# Nanobody variants against a phosphopantetheine-binding protein

The target was a phosphopantetheine-binding protein from Verrucomicrobiae, or possibly one domain of it. The binder was a 124-residue nanobody (VHH).

Target sequence: MTQSLSEVEAVVRPHLKLLSPEDTLTPEQSLGEAGLDSMASIDLLLDLEERFGVTIDDDNLTENSFATLAEIQNLIELSR

Starting nanobody: QVQLQESGGGLVQPGGSLRLSCAASGRHFGVFTMGWFRQAPGKGREFVASISMRSGRTDYTDSVKGRFTISRDNAKNTMYLQMNNLKPEDTATYYCARALPFYNIRDESNIDHWGQGTQVTVSS

In silico complex, binder last:
Amino acid sequence: MTQSLSEVEAVVRPHLKLLSPEDTLTPEQSLGEAGLDSMASIDLLLDLEERFGVTIDDDNLTENSFATLAEIQNLIELSR
Amino acid sequence: QVQLQESGGGLVQPGGSLRLSCAASGRHFGVFTMGWFRQAPGKGREFVASISMRSGRTDYTDSVKGRFTISRDNAKNTMYLQMNNLKPEDTATYYCARALPFYNIRDESNIDHWGQGTQVTVSS
Repeated sequence: MTQSLSEVEAVVRPHLKLLSPEDTLTPEQSLGEAGLDSMASIDLLLDLEERFGVTIDDDNLTENSFATLAEIQNLIELSR
Repeated sequence: QVQLQESGGGLVQPGGSLRLSCAASGRHFGVFTMGWFRQAPGKGREFVASISMRSGRTDYTDSVKGRFTISRDNAKNTMYLQMNNLKPEDTATYYCARALPFYNIRDESNIDHWGQGTQVTVSS
């Protein structure tokens, strides 16, 4: 089942330290520039697995996997 | 805060065996890829082996394949390197290492924490 970007954003947004609540988050926007650091990325990985009921394979994880909402959506689909 | 502590180094004859241990502390340790690097005197530090603490997937540099086995015990936050059929060219300081999340551990610049090193000497 394909996850909507709005569902993905709801899990991702709490981890973004530099994004104001009123700011729009586009699918291609850099999450790193929005404040997602390496430790927050680990917390996010665990939250995504729990929320969407997937186990994300290490082979699908790279330094770019959490770069944007679109990349995260793709990562979830690969892990189904 | 992350601390990595190696143990198990020593002096051994060619053909002998040693088992290195790396005990680790810190948050989320079971999510990281960890590995061993080694550095012989006067040479650069080189990748030896890695294991994903999450999946158990392993990788080895060619010169140690079939002789070294990396393993993990997530309950103890510890990784191990079983070194068999040791050769004089295996003589080096061996370092436990942890990669940045989701980075390739083979690239030394991606290592965010190192142990203090343990000496392995293979001498006839």

The site spanned helices and loops, combining hydrophobic target residues (M39, I42, L45, L46, L61) with acidic ones (D43, E49, D58, D59, E63). Residues were numbered sequentially along each chain, without an antibody scheme. All structures and effects on binding were computed, not measured. Each variant was made from the running best, initially the starting nanobody.

## 1. H28W/R54Y

Binder H28, in CDR1, lay against target I42 and L46 and hydrogen-bonded to D43. Binder R54, in CDR2, formed salt bridges with target E49 and D58 and a hydrogen bond to the I56 backbone. H28W/R54Y was predicted to be a setback. No reliable complex emerged, and the two mutations' effects could not be separated.

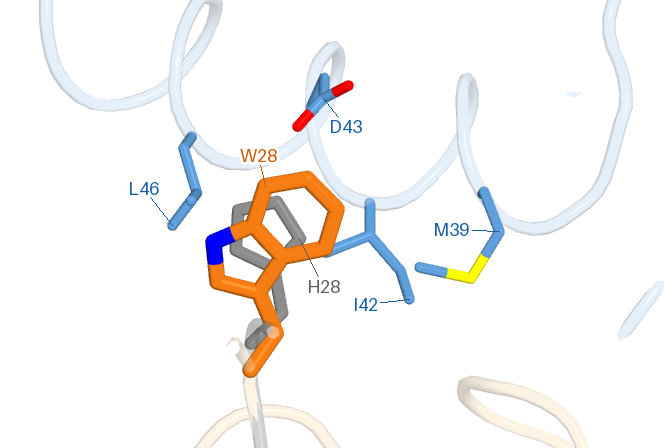
H28W overlaid on the earlier pose, with the old side chain gray, the new one orange, and target M39, I42, D43 and L46 blue. The close-ups each come from a single predicted structure, whose polar contacts are dashed; some don't hold up in repeat predictions, and the text doesn't count them.

## 2. H28R/M53W

Binder H28 touched target I42, D43 and L46, whereas M53 in CDR2 had no consistent partner. Following H28R/M53W, the nanobody was expected to bind more weakly. Its placement was uncertain, leaving the cause unresolved.

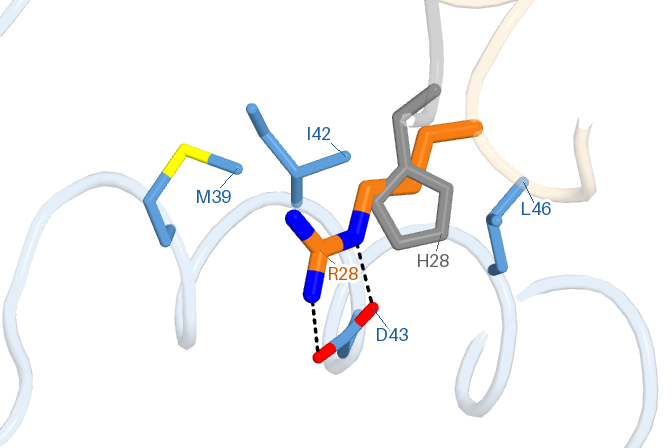
H28R beside target I42, D43 and L46.

## 3. R54I

Isoleucine replaced the arginine that paired with target E49 and D58. Swapped into the running best, R54I impaired modelled binding. No dependable pose was found, plausibly because a hydrocarbon side chain cannot complement these carboxylates.

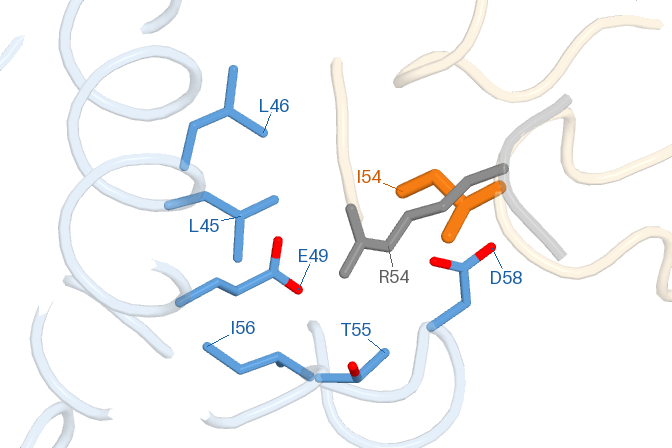
R54I overlaid on the earlier pose, near target E49, I56 and D58.

## 4. R54N

The same salt-bridging arginine became asparagine. Predicted affinity after R54N was reduced. The binding mode was unresolved, but the result suggested that polarity could not replace arginine's reach and charge.

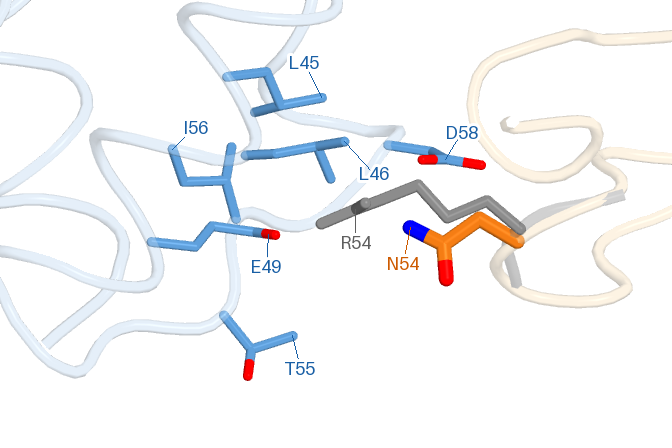
R54N overlaid on the earlier pose, near target E49, I56 and D58.

## 5. R54K/F102L

Binder R54 engaged target E49, I56 and D58, while F102 in CDR3 rested on target L45, L61 and T62. For computed binding, R54K/F102L was detrimental. The variant could not be placed reliably despite keeping the positive charge, and either mutation could have been responsible.

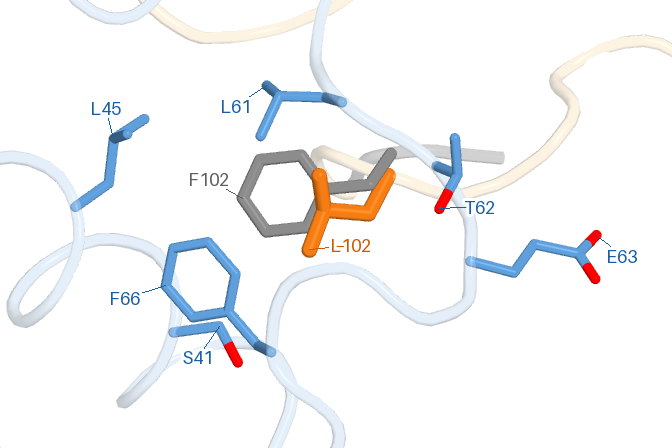
F102L beside target L45, L61 and T62.

## 6. H28R/P101F

Binder H28 contacted target I42, D43 and L46, and P101 in CDR3 sat against target S38 and I42. On evaluation, H28R/P101F was predicted to bind more weakly than the running best. Both mutations may have disturbed packing around I42, but no trustworthy structure was available to show it.

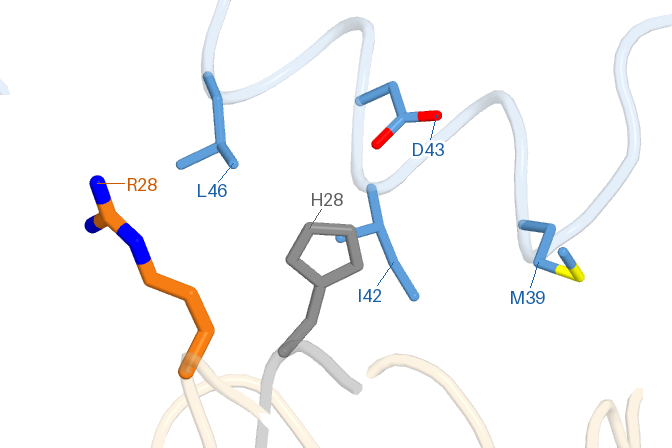
H28R beside target M39, I42, D43 and L46.

## 7. Y103R

Binder Y103, in CDR3, leaned against target E63. Y103R was likely a wash for predicted binding and was not kept. Arginine preserved the contact and added a salt bridge to E63, whose benefit may have been offset by the cost of desolvating the charges.

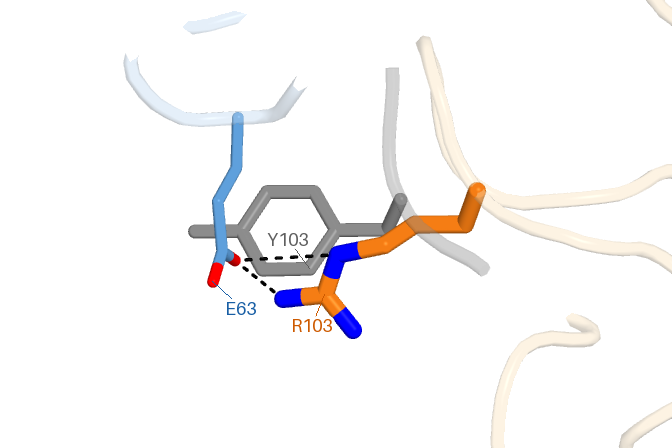
Y103R beside target E63.

## 8. R54Y

Tyrosine replaced the arginine contacting target E49, I56 and D58, this time as a single mutation. Following R54Y, modelled binding was weaker. As with isoleucine and asparagine, no clear pose emerged, consistent with a need for positive charge here.

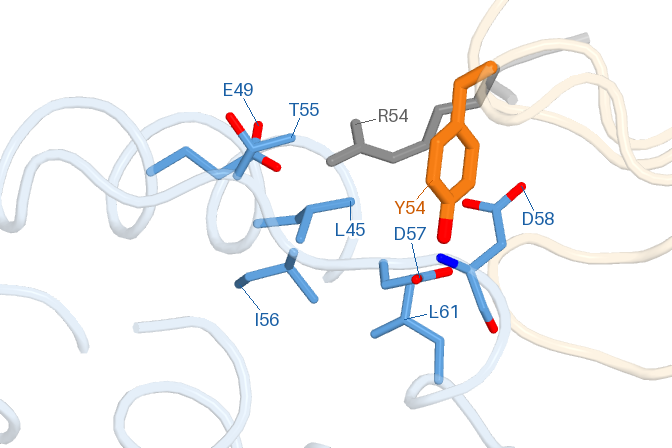
R54Y overlaid on the earlier pose, near target E49, I56 and D58.

## 9. F102M

Binder F102 lay against target L45, L61 and T62. Introduced into the running best, F102M boosted predicted binding and was carried forward. Methionine gave up L45, kept L61 and T62, and reached E63 and F66. Binder L100 also gained contact with target I42, and binder P101 with target L61. The flexible side chain may have let CDR3 settle more closely.

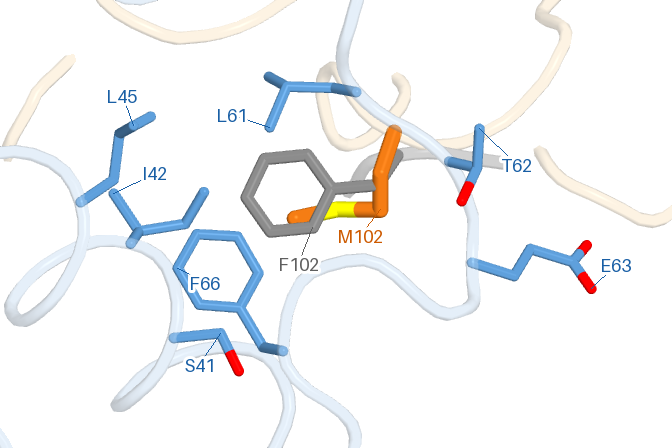
F102M among target L45, L61, T62, E63 and F66.

## 10. H28R/M102F

Binder H28 touched target I42, D43 and L46, and binder M102 touched target L61, T62, E63 and F66. Computed affinity after H28R/M102F was sharply reduced, and the pose was uncertain. Undoing F102M probably contributed, although H28R may have added to the loss.

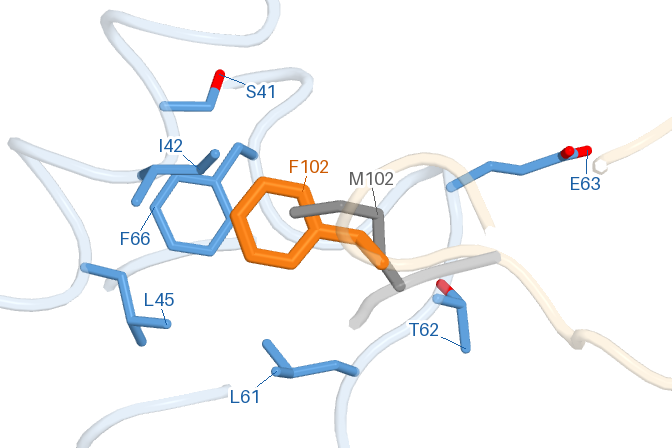
M102F among target L61, T62, E63 and F66.

## 11. Y103K

Lysine replaced the tyrosine resting on target E63. For modelled binding, Y103K was strongly detrimental. No reliable contacts were available to explain this, and charge alone seemed an insufficient reason, since arginine had been tolerated in the starting design.

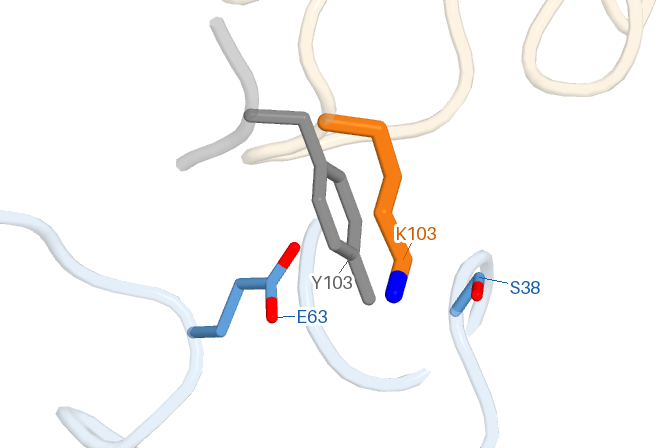
Y103K beside target S38 and E63.

## 12. L100T/P101N

In CDR3, L100 covered target S38 and I42, and P101 covered target I42 and L61. When evaluated, L100T/P101N was predicted to bind far more weakly than the running best. The complex was poorly defined. Polar side chains probably suited this hydrophobic patch less well, and losing proline may have loosened the loop.

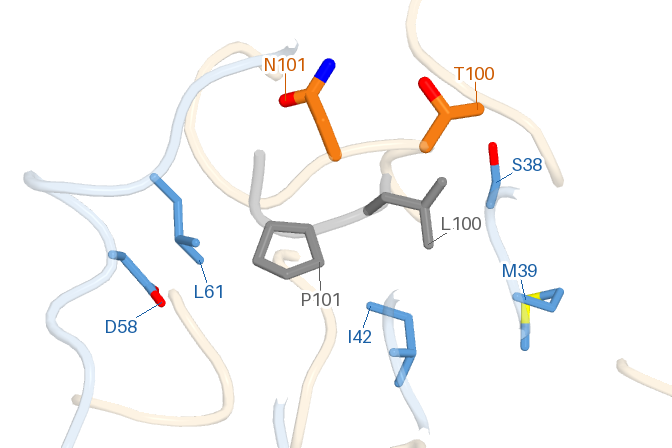
L100T/P101N overlaid on the earlier pose, near target S38, I42 and L61.

## 13. S52K/R54K

In CDR2, S52 hydrogen-bonded to target D58, while R54 engaged target E49, D58 and the I56 backbone. S52K/R54K was predicted to be a large improvement and became the running best.

K52 lay along target D58 and formed a salt bridge with D59. K54 kept the E49 and I56 interactions, exchanging the D58 salt bridge for packing and a backbone hydrogen bond. Binder S55 gained hydrogen bonds to target D58, and binder R57 gained packing against target D59, although binder M102 lost target L61. The added charge plausibly matched the acidic patch better, but neither lysine was tested alone.

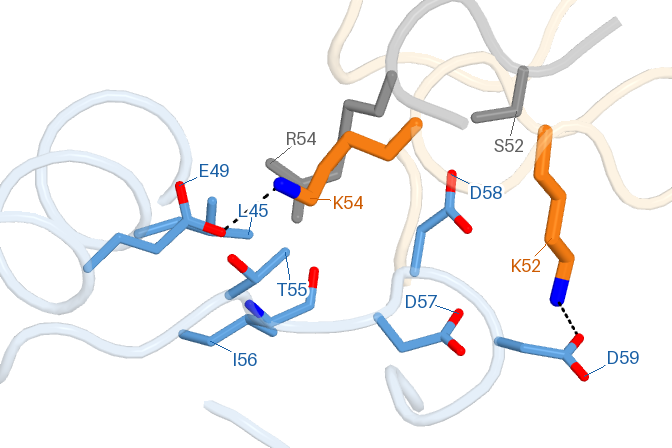
S52K/R54K beside target E49, I56, D58 and D59.

## 14. P101W

Binder P101 sat on target I42 and L61. Following P101W, the nanobody was expected to bind much more weakly. Tryptophan kept both contacts and added target S41 and L45. However, binder F32 lost target M39, and binder M102 lost target F66 and a backbone-to-backbone hydrogen bond with E63. The bulky ring apparently gained local packing by displacing other parts of the interface.

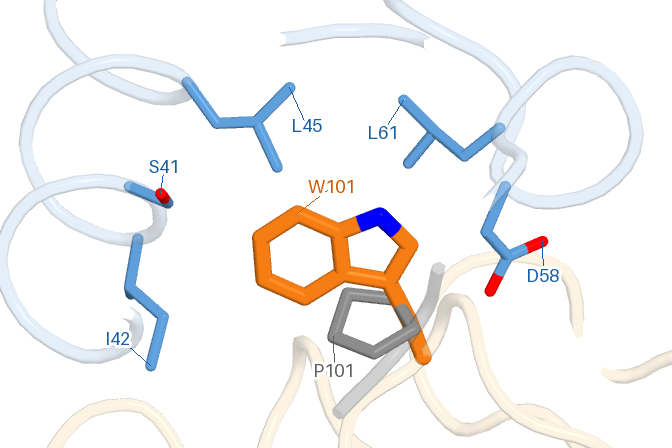
P101W among target S41, I42, L45 and L61.

## 15. K54N/Y103H

Binder K54 contacted target E49, I56 and D58, and binder Y103 rested on target E63. Placed in the running best, K54N/Y103H severely impaired computed binding. N54 retained the I56 and D58 contacts but lacked the E49 salt bridge, while H103 only grazed E63. Either loss could have contributed.

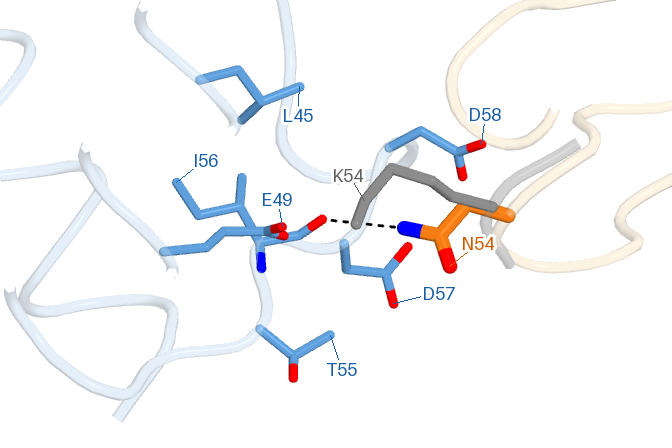
K54N beside target E49, I56 and D58.

## 16. M53L/L100F

Binder M53 made only marginal contact with target D58, while binder L100 lay on target S38 and I42. Predicted affinity after M53L/L100F improved, and both mutations were kept. L53 remained peripheral, F100 extended its packing to target M39, and binder M102 stopped packing against target E63. Broader hydrophobic coverage by phenylalanine was a plausible cause, though its effect was not isolated.

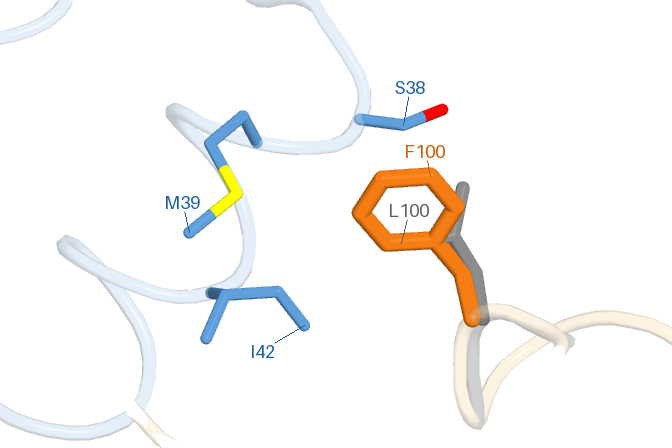
L100F beside target S38, M39 and I42.

## 17. K54L/Y103L

Binder K54 engaged target E49, I56 and D58, while binder Y103 touched target E63 and now hydrogen-bonded to S38. For predicted binding, K54L/Y103L was highly detrimental. The leucines kept contact with D58 and E63, respectively, but the E49 salt bridge and the hydrogen bonds to I56 and S38 disappeared. Packing apparently could not replace these polar interactions.

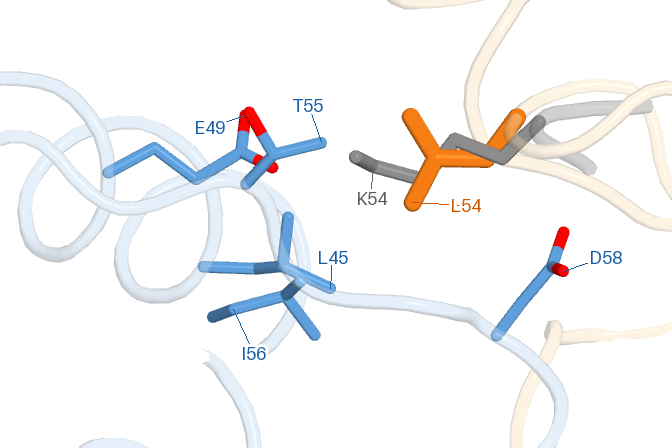
K54L beside target E49, I56 and D58.

## Final design and target preferences

The best design, variant 16, carried S52K/M53L/R54K/L100F/F102M. It was predicted to bind far better than the starting nanobody, with a confidently modelled interface.

Final nanobody: QVQLQESGGGLVQPGGSLRLSCAASGRHFGVFTMGWFRQAPGKGREFVASIKLKSGRTDYTDSVKGRFTISRDNAKNTMYLQMNNLKPEDTATYYCARAFPMYNIRDESNIDHWGQGTQVTVSS

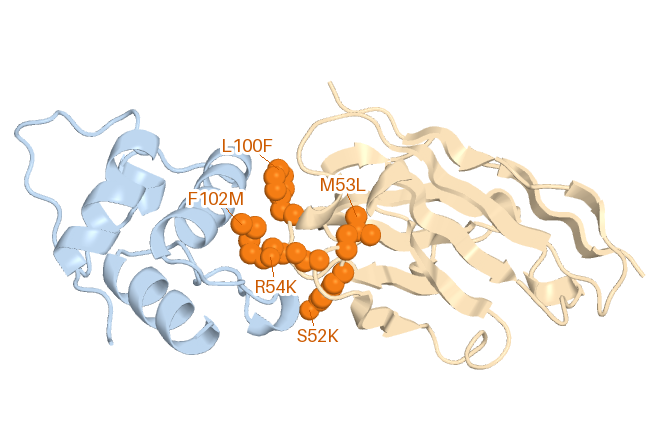
The final complex, with the target pale blue, the binder pale orange and side chains differing from the start as orange spheres.

The predictions favored a positively charged CDR2 facing the target's acidic patch: binder K54 paired with target E49, binder K52 and R57 paired with target D59, and binder S55 hydrogen-bonded to target D58. In CDR3, they favored well-fitted hydrophobic residues: F100 over target M39 and I42, compact P101 against target I42 and L61, and flexible M102 against target T62 and F66. Binder Y103 supplied a hydrogen bond to target S38 and packing against E63. In CDR1, R27 and H28 engaged target D43 and, with V31 and F32, covered the target's M39, I42 and L46.

The predictions argued against uncharged residues at binder position 54, bulky aromatics at 101 and lysine at 103. Replacing H28 or making positions 100 and 101 polar also fared poorly, although these changes were tested only in pairs. Extra contacts at one position did not ensure better predicted binding, particularly when contacts elsewhere were lost.